Client: My target is an ABC transporter domain-containing protein: MSALALRDAVAEYGTIRVLGPLSLTLAVGEHVALVGKSGAGKSTLLSVMFDRWRDRGPALMPQDLGLVPTLSVFHNVYMGGLSRHHGWYNLVTLARPFRRDVHAIMPLLEHLDIADKCWTPVGELSGGERQRVAAARAIHQGGNLLLADEPVSALDGPLAEQLMAALTTAYPTAVLAMHDVELALRFTDRVVGIADGCIALDEPSLRLSAQDLLPLY

My starting minibinder is: GFDFSKIKKADTKQNAQEQLFVAFYYEFGFGGPNSPNGETPDDPYAVLSPELIRKIIKFLKRLLANVPDDNVVLKQAVIDTIAELKAML

The predicted pose of the binder on its target:
Amino acid sequence: MSALALRDAVAEYGTIRVLGPLSLTLAVGEHVALVGKSGAGKSTLLSVMFDRWRDRGPALMPQDLGLVPTLSVFHNVYMGGLSRHHGWYNLVTLARPFRRDVHAIMPLLEHLDIADKCWTPVGELSGGERQRVAAARAIHQGGNLLLADEPVSALDGPLAEQLMAALTTAYPTAVLAMHDVELALRFTDRVVGIADGCIALDEPSLRLSAQDLLPLY
Amino acid sequence: GFDFSKIKKADTKQNAQEQLFVAFYYEFGFGGPNSPNGETPDDPYAVLSPELIRKIIKFLKRLLANVPDDNVVLKQAVIDTIAELKAML
């Protein structure tokens, strides 16, 4: 399988260039952190990657998490696997979940310490709880590529580490936009720094310290 | 009810199914405050009476009529779901 590539990628809103031109190659089996200030272009780059690489079926954790607030935790997580079922099956599940799907999803919720909220509408959850639900949905989707926008921003250290471990274990290839440089270095193979819509740095994580990344913020 | 102006182009089968799931939720109130949530037996007919199936097919035909012609992936998902439900009757 060949690497995934962006070549001279550009994104604009009206006359304002938000991203690029930039080129980037993602190796299969590689975990990449995107780092930089809010507004530097990280979310836009993830959107470009999602659109360009849609044939690979990427799982997406958007910044707004993309959850349906009035549906339960269970239903939001179940939504990750919708394409694996017939429409009638999904329709029935919306009204009353099948026992086999509850048994398949519950261990994931237990692993992420959210099982006690399984039947709670997601709108009633904290930001950190919502991030764990969004991660569970992405993991339940499965596949080989994850694109995540600040997946642990609302979590404290131990929970953030747990979630990063779960995501990077579940997805052999991933691109994660992150503010926490220590987590970025610990859980990824490569750091790509974004400044003003351009690549400012692209180095193996092994060659970097947190201090090397701070000027990007 | 579901607001047909919210229909978006579906680029993937997963996205098309997400839109259907949300459309069913808003049209029928499944999974809302007064809907049962929790485990059920593995028997779809415990949930879908023939009367309910016919109501859902009627909604799906309305939805299909409102999906733009270039939204091929979503149109196909709706068509397939109608066929599946008809086969259950």
């Amino acid at each position: 399988m060949s690497a995934l590539a962006l070549r001279d990628a550009v994104a604009e809103y009206g006359t304002i260039r938000v991203l690029g031109p930039l080129s980037l190659t993602l190796a299969v089996g590689e975990h990449v952190a995107l780092v930089g200030k809010s507004g530097a272009g990280k979310s836009t780059l993830l959107s470009v990657m999602f659109d360009r690489w849609r044939d690979r079926g990427p799982a997406l954790m958007p910044q707004d998490l993309g959850l349906v607030p009035t549906l339960s935790v269970f239903h939001n997580v179940y939504m990750g696997g919708l394409s694996r079922h017939h429409g009638w099956y999904n329709l029935v599940t919306l009204a009353r979940p099948f026992r086999r799907d509850v048994h398949a999803i519950m261990p994931l919720l237990e692993h992420l310490d959210i099982a006690d909220k399984c039947w709670t509408p997601v709108g009633e959850l904290s930001g950190g709880e919502r991030q764990r639900v969004a991660a569970a949905r992405a993991i339940h989707q499965g596949g080989n590529l994850l694109l995540a926008d600040e997946p642990v921003s609302a979590l404290d250290g131990p929970l953030a580490e747990q979630l990063m471990a779960a995501l990077t274990t579940a997805y052999p290839t991933a691109v994660l936009a992150m503010h926490d440089v220590e987590l970025a270095l610990r859980f990824t193979d490569r750091v790509v720094g974004i400044a003003d819509g351009c690549i400012a740095l692209d180095e193996p994580s092994l060659r970097l310290s947190a201090q090397d990344l701070l000027p990007l913020y | 009810g579901f607001d047909f102006s919210k229909i978006k182009k579906a680029d993937t089968k997963q996205n098309a199914q997400e839109q259907l799931f949300v459309a069913f939720y808003y049209e029928f109130g499944f999974g809302g405050p007064n809907s049962p949530n929790g485990e059920t037996p593995d028997d779809p007919y415990a949930v879908l009476s023939p009367e309910l199936i016919r109501k859902i097919i009627k909604f799906l035909k309305r939805l299909l009529a409102n999906v733009p012609d270039d939204n091929v992936v979503l149109k196909q998902a709706v068509i397939d779901t109608i066929a599946e439900l008809k086969a259950m009757l």

How does it sit?

Consultant: All structures and binding effects here are computed, not measured. On the binder's first helix, Lys13 and Gln14 hydrogen-bond around target Ser83, while Phe21, Phe24 and Tyr25 cover a hydrophobic target patch that includes Leu71, Leu82, Leu91 and Leu94. A long binder loop runs past target Arg96, and Glu84, on the third helix, hydrogen-bonds to target His86, Gly87 and Trp88.

Client: Should I prioritize G31Q+L85Y when choosing which binders to make?

Consultant: No, deprioritize it; predicted binding falls. In the binder's loop, Gln31 only grazes the target, as glycine does. On the third helix, Tyr85 keeps leucine's contact with target Leu91 and adds Trp88. Binder Tyr25 gains a hydrogen bond, but Thr40 loses its backbone pairing with target Pro97. Neither substitution can be blamed alone, and the start remains the running best.

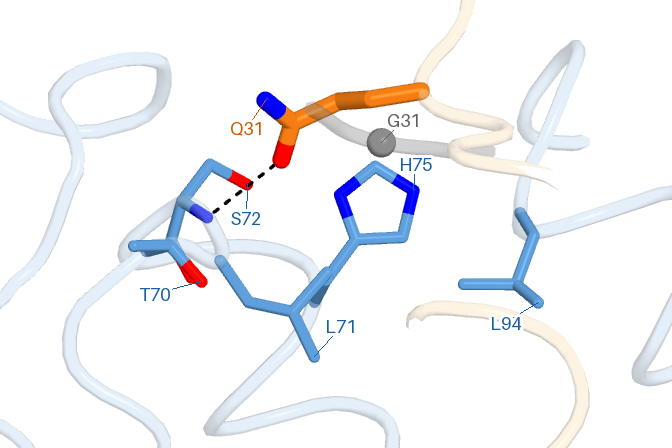
G31Q near target Thr70, Leu71 and Leu94, with the old residue gray, the new orange and the target blue. The close-ups each come from a single predicted structure, whose polar contacts are dashed; some don't hold up in repeat predictions, and the text doesn't count them.

Client: Does K13E+Q14E make this a weaker binder?

Consultant: Yes, it is predicted to be weaker. On the first helix, Glu13 loses lysine's hydrogen bond to the target's Ser83 backbone. Glu14 still bonds to that serine's side chain but gives up glutamine's bonds to the backbone of target Met79, Gly80, Leu82 and Ser83. A plausible reason is that glutamate cannot donate hydrogen bonds to backbone carbonyls.

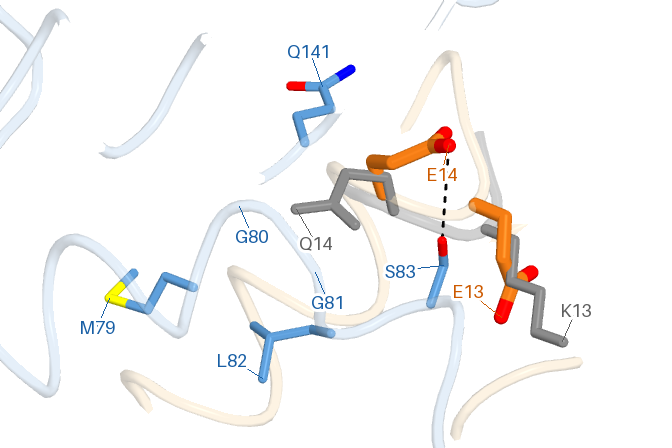
K13E+Q14E beside target Met79 through Ser83.

Client: Does V22L disrupt association with the target?

Consultant: No, modelled association is promoted. Binder Val22, on the first helix, scarcely reaches target Val68 and Met79, whereas leucine rests against both. Its extra carbon probably fills a hydrophobic gap, although binder Glu18 and Phe21 give up some packing. V22L is carried forward as the running best.

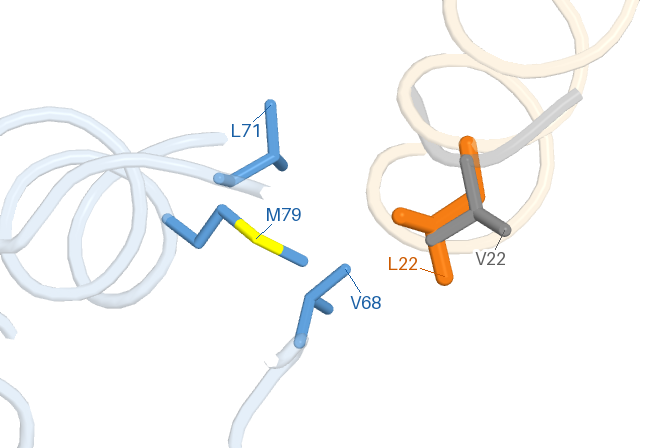
V22L with target Val68, Leu71 and Met79.

Client: Assuming F24D+E39Y were built, would it beat the running best?

Consultant: Probably not; it is predicted to fall far short. The variant cannot be placed reliably on the target, so its contacts are unknown. It removes the first-helix Phe24 ring from target Leu91, and loop Glu39's salt bridge to target Arg99. Putting a charge against leucine is likely costly, but this step does not separate the substitutions.

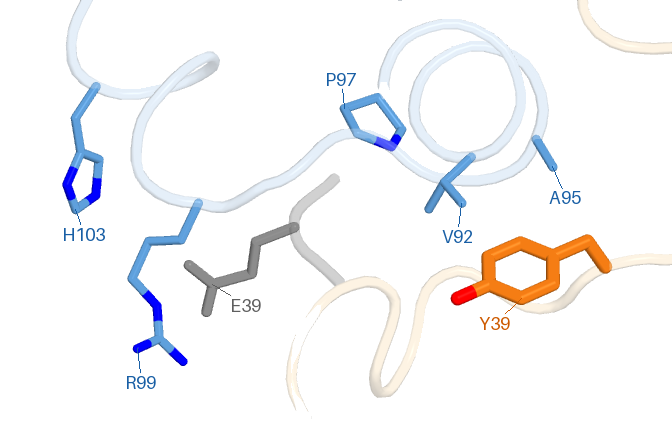
E39Y, laid onto the earlier design's pose, near target Pro97 and Arg99.

Client: Is the binder improved by F21V?

Consultant: It appears not; predicted binding hardly changes. Valine keeps this first-helix position against target Leu82, Asn90 and Leu94 but no longer reaches Tyr78 or Met79. Binder Glu18 picks up target Met79, and binder Phe24 picks up Leu94, which may compensate. The running best keeps Phe21.

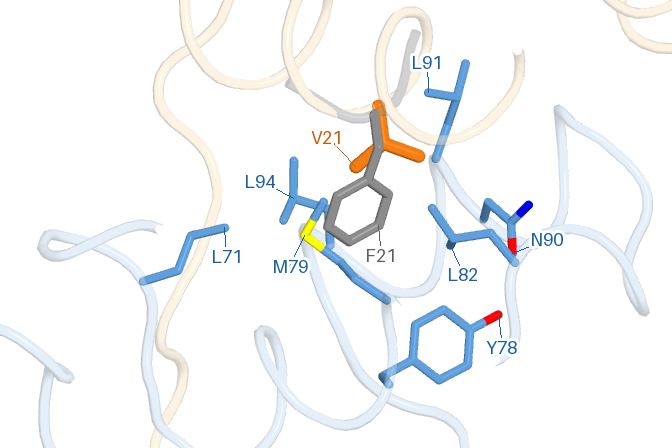
F21V among target Tyr78, Met79, Leu82 and Leu94.

Client: If the binder carried F21V+E39K, would binding get stronger?

Consultant: No, it is expected to stay about the same. Binder Val21 again covers less of the target than phenylalanine. In the loop, Lys39 loses glutamate's salt bridge to target Arg99 and finds no lasting partner. Since even a charge reversal is tolerated, that bridge seems to contribute little.

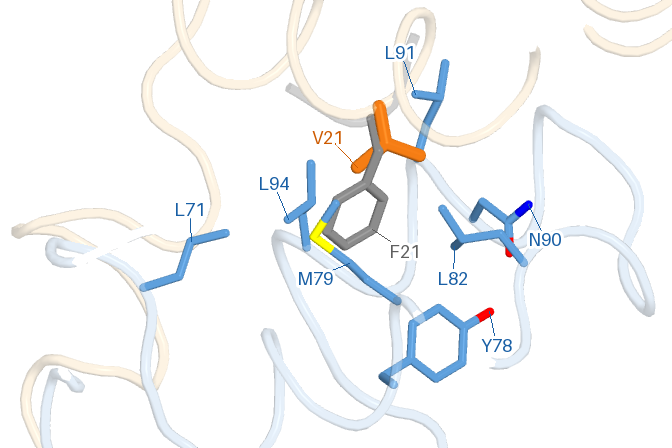
F21V with target Leu82, Asn90 and Leu94.

Client: Should I prioritize L48F?

Consultant: There is no particular reason to; predicted binding is essentially unchanged. Binder Leu48, in the loop, already lies against target Leu91 and Val92. Phenylalanine keeps both and extends to Ala95, so either hydrophobic side chain appears to fit. The running best still carries only V22L.

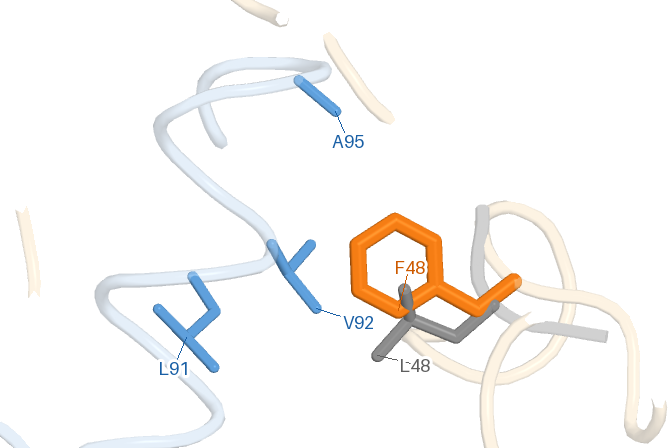
L48F beside target Leu91, Val92 and Ala95.

Client: Does E18R+P36V make it a weaker binder?

Consultant: No, computed binding is about level. On the first helix, Arg18 trades glutamate's contact with target Leu82 for Met79, and brings a positive charge close to target Arg137. In the loop, Val36 meets target Trp119 where proline meets Arg96. These exchanges may cancel, or each may matter little.

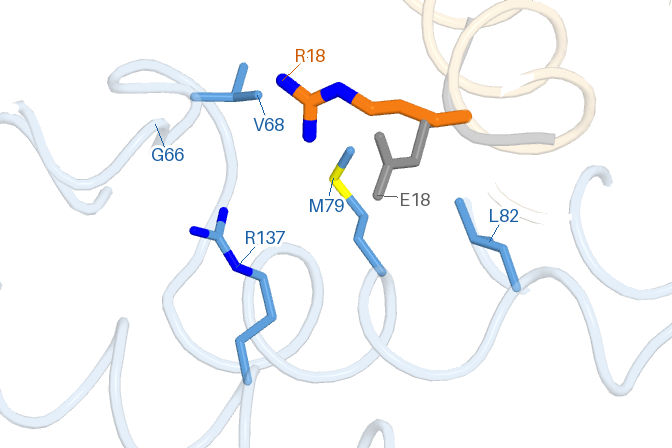
E18R near target Met79, Leu82 and Arg137.

Client: Does E39P disrupt the association?

Consultant: No, it looks unaffected in the predictions. Proline in the binder's loop only brushes target Arg99, giving up glutamate's packing and salt bridge. This single substitution is direct evidence that the pairing is dispensable, perhaps because water competes for those charges.

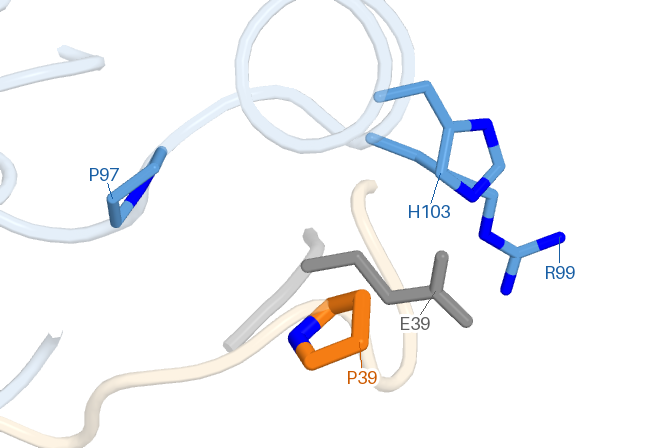
E39P with target Pro97, Arg99 and His103.

Client: Would a T40D+P44W variant beat the running best?

Consultant: Probably not; they are predicted to be even. Binder Thr40 lies along target Arg96, Pro97 and Phe98, with a backbone hydrogen bond to Pro97, while aspartate merely skims Phe98. Further along the loop, Trp44 contacts target Trp88, as proline does. The contacts do not explain why the losses cost so little.

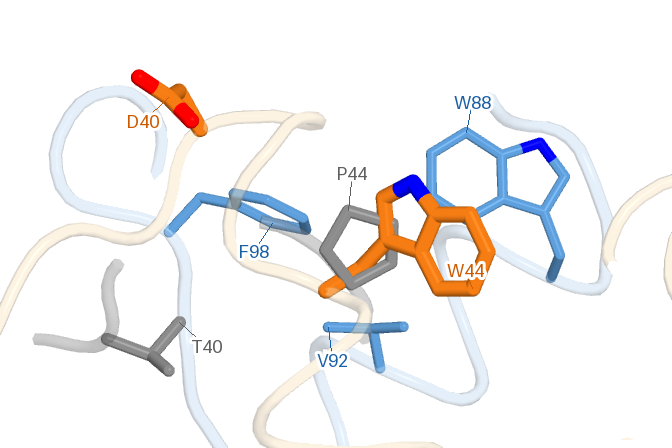
T40D+P44W near target Trp88, Val92 and Phe98, with the old binder laid onto the new pose.

Client: Is the binder improved by G31D+E39P?

Consultant: Apparently not; modelled binding holds steady. Binder Gly31 in the running best makes a backbone hydrogen bond with target Leu94, which Asp31 loses, leaving a faint contact with Ala95. Binder Pro39 again drops the bridge to target Arg99. The loop seems to absorb both losses.

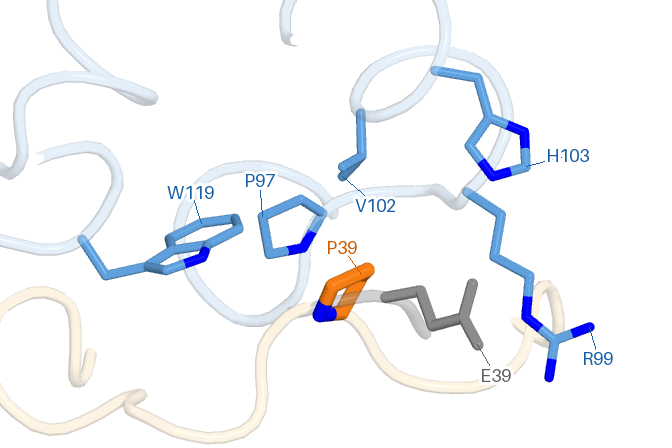
E39P near target Pro97, Arg99 and Trp119.

Client: With G38D+T40V, would binding get stronger?

Consultant: No, the prediction stays about the same. Loop position 38 remains at the fringe, near target Trp119, as either glycine or aspartate. Binder Val40 keeps target Pro97 and Phe98, loses Arg96 and the backbone bond, and gains Arg99 and Val102. New packing may offset the lost bond.

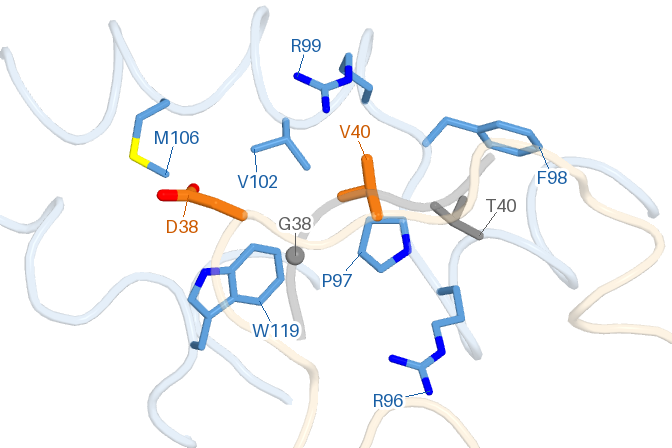
G38D+T40V with target Pro97, Phe98, Val102 and Trp119.

Client: Should T40Y be a priority?

Consultant: Not particularly; expected binding is much the same. Tyrosine keeps threonine's packing against target Pro97 and reaches Arg99, Val102 and Trp119, but leaves Arg96, Phe98 and the backbone bond behind. A larger side chain here seems to shift the loop's contacts without improving them.

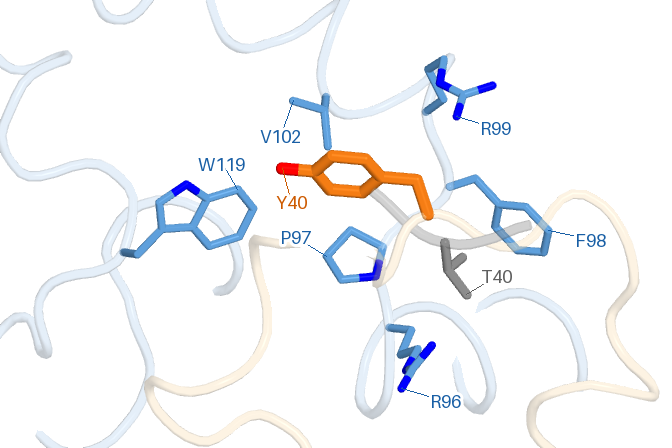
T40Y among target Pro97, Arg99, Val102 and Trp119.

Client: Does F21V+L48F make this a weaker binder?

Consultant: No, it is predicted to be a stronger one. Binder Val21 holds target Leu82, Asn90 and Leu94 while releasing Tyr78 and Met79, and binder Glu18 and Phe24 again take up Met79 and Leu94. Binder Phe48 contacts target Leu91 and Val92, as leucine does.

Each substitution is neutral alone, so the gain belongs to the pair. Shrinking one side chain while enlarging another may let the binder settle better, though the contacts do not establish that. Both join V22L in the running best.

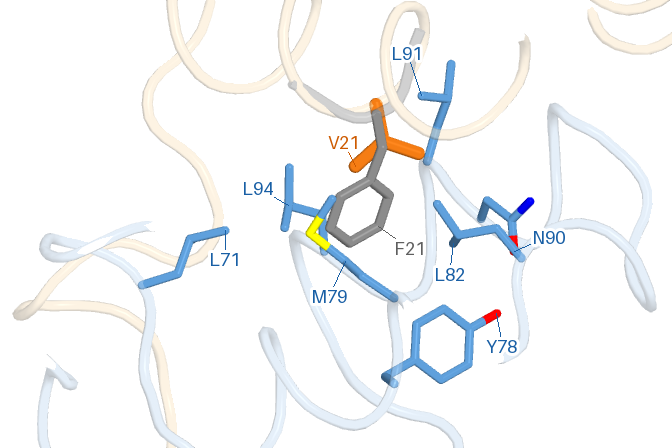
F21V beside target Met79, Leu82, Asn90 and Leu94.

Client: Does K13S+E39D disrupt association?

Consultant: No, computed association is largely unaffected. On the first helix, Ser13 loses lysine's hydrogen bond and packing at target Ser83. Loop position 39 is peripheral with either acid, near target Arg96 and Pro97. Binder Lys13 thus seems expendable, which suggests that the K13E+Q14E penalty comes from losing Gln14 or adding negative charge.

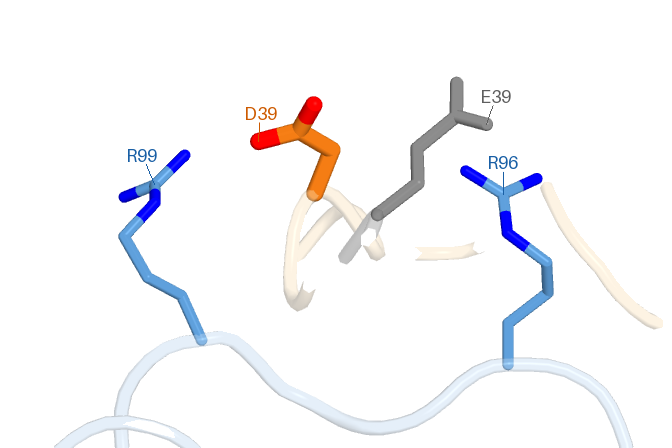
E39D with target Arg96 and Arg99.

Client: If I56D+E84T were built, would it beat the running best?

Consultant: Probably not; its predicted binding is far worse. On the third helix, Thr84 still bonds to target His86 and touches Trp88, but loses glutamate's hydrogen bonds to the Gly87 and Trp88 backbone. A carboxylate suits the exposed amides at the start of a helix, and threonine is probably too short. On the binder's second helix, Ile56 only skims target Leu91 and Asp56 makes no stable contact, so any harm there may come from unsettling the binder's own core. Either substitution could be responsible.

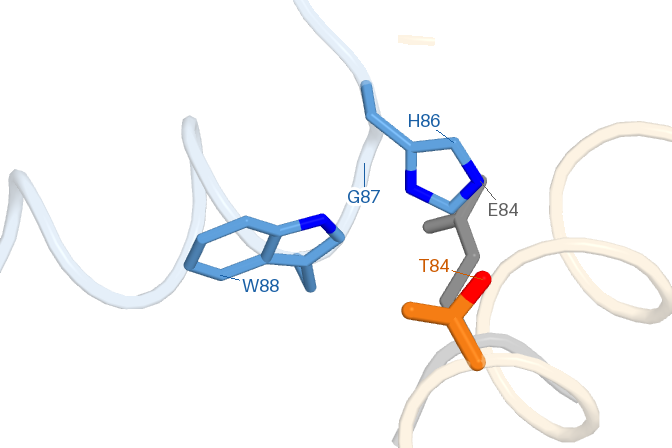
E84T beside target His86, Gly87 and Trp88.

Client: Which design is best overall?

Consultant: F21V+V22L+L48F, which is predicted to bind far better than the start: GFDFSKIKKADTKQNAQEQLVLAFYYEFGFGGPNSPNGETPDDPYAVFSPELIRKIIKFLKRLLANVPDDNVVLKQAVIDTIAELKAML

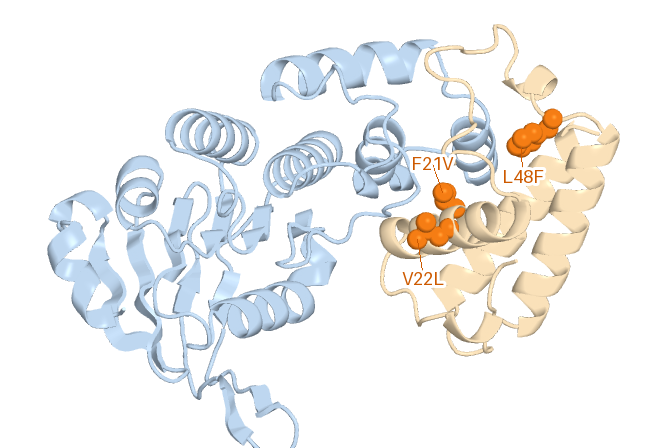
The final complex, target pale blue and binder pale orange, with the side chains changed by F21V+V22L+L48F as orange spheres.

Client: What does this target want from a binder?

Consultant: The predictions favor well-fitted hydrophobic side chains: leucine at binder position 22 against target Val68 and Met79, and valine at 21 together with phenylalanine at 48 across target Leu82, Leu91, Val92 and Leu94.

They also favor keeping the binder's Phe24 ring on target Leu91, its Gln14 amide by the backbone around target Ser83, its Glu84 carboxylate at target Gly87 and Trp88, and its hydrophobic Ile56, although that evidence comes from paired substitutions. The changes tried at binder loop positions 36, 38, 39, 40 and 44 bring no predicted gain. The predictions argue against acids at binder positions 14, 24 and 56, against shortening Glu84, and against the G31Q+L85Y pair.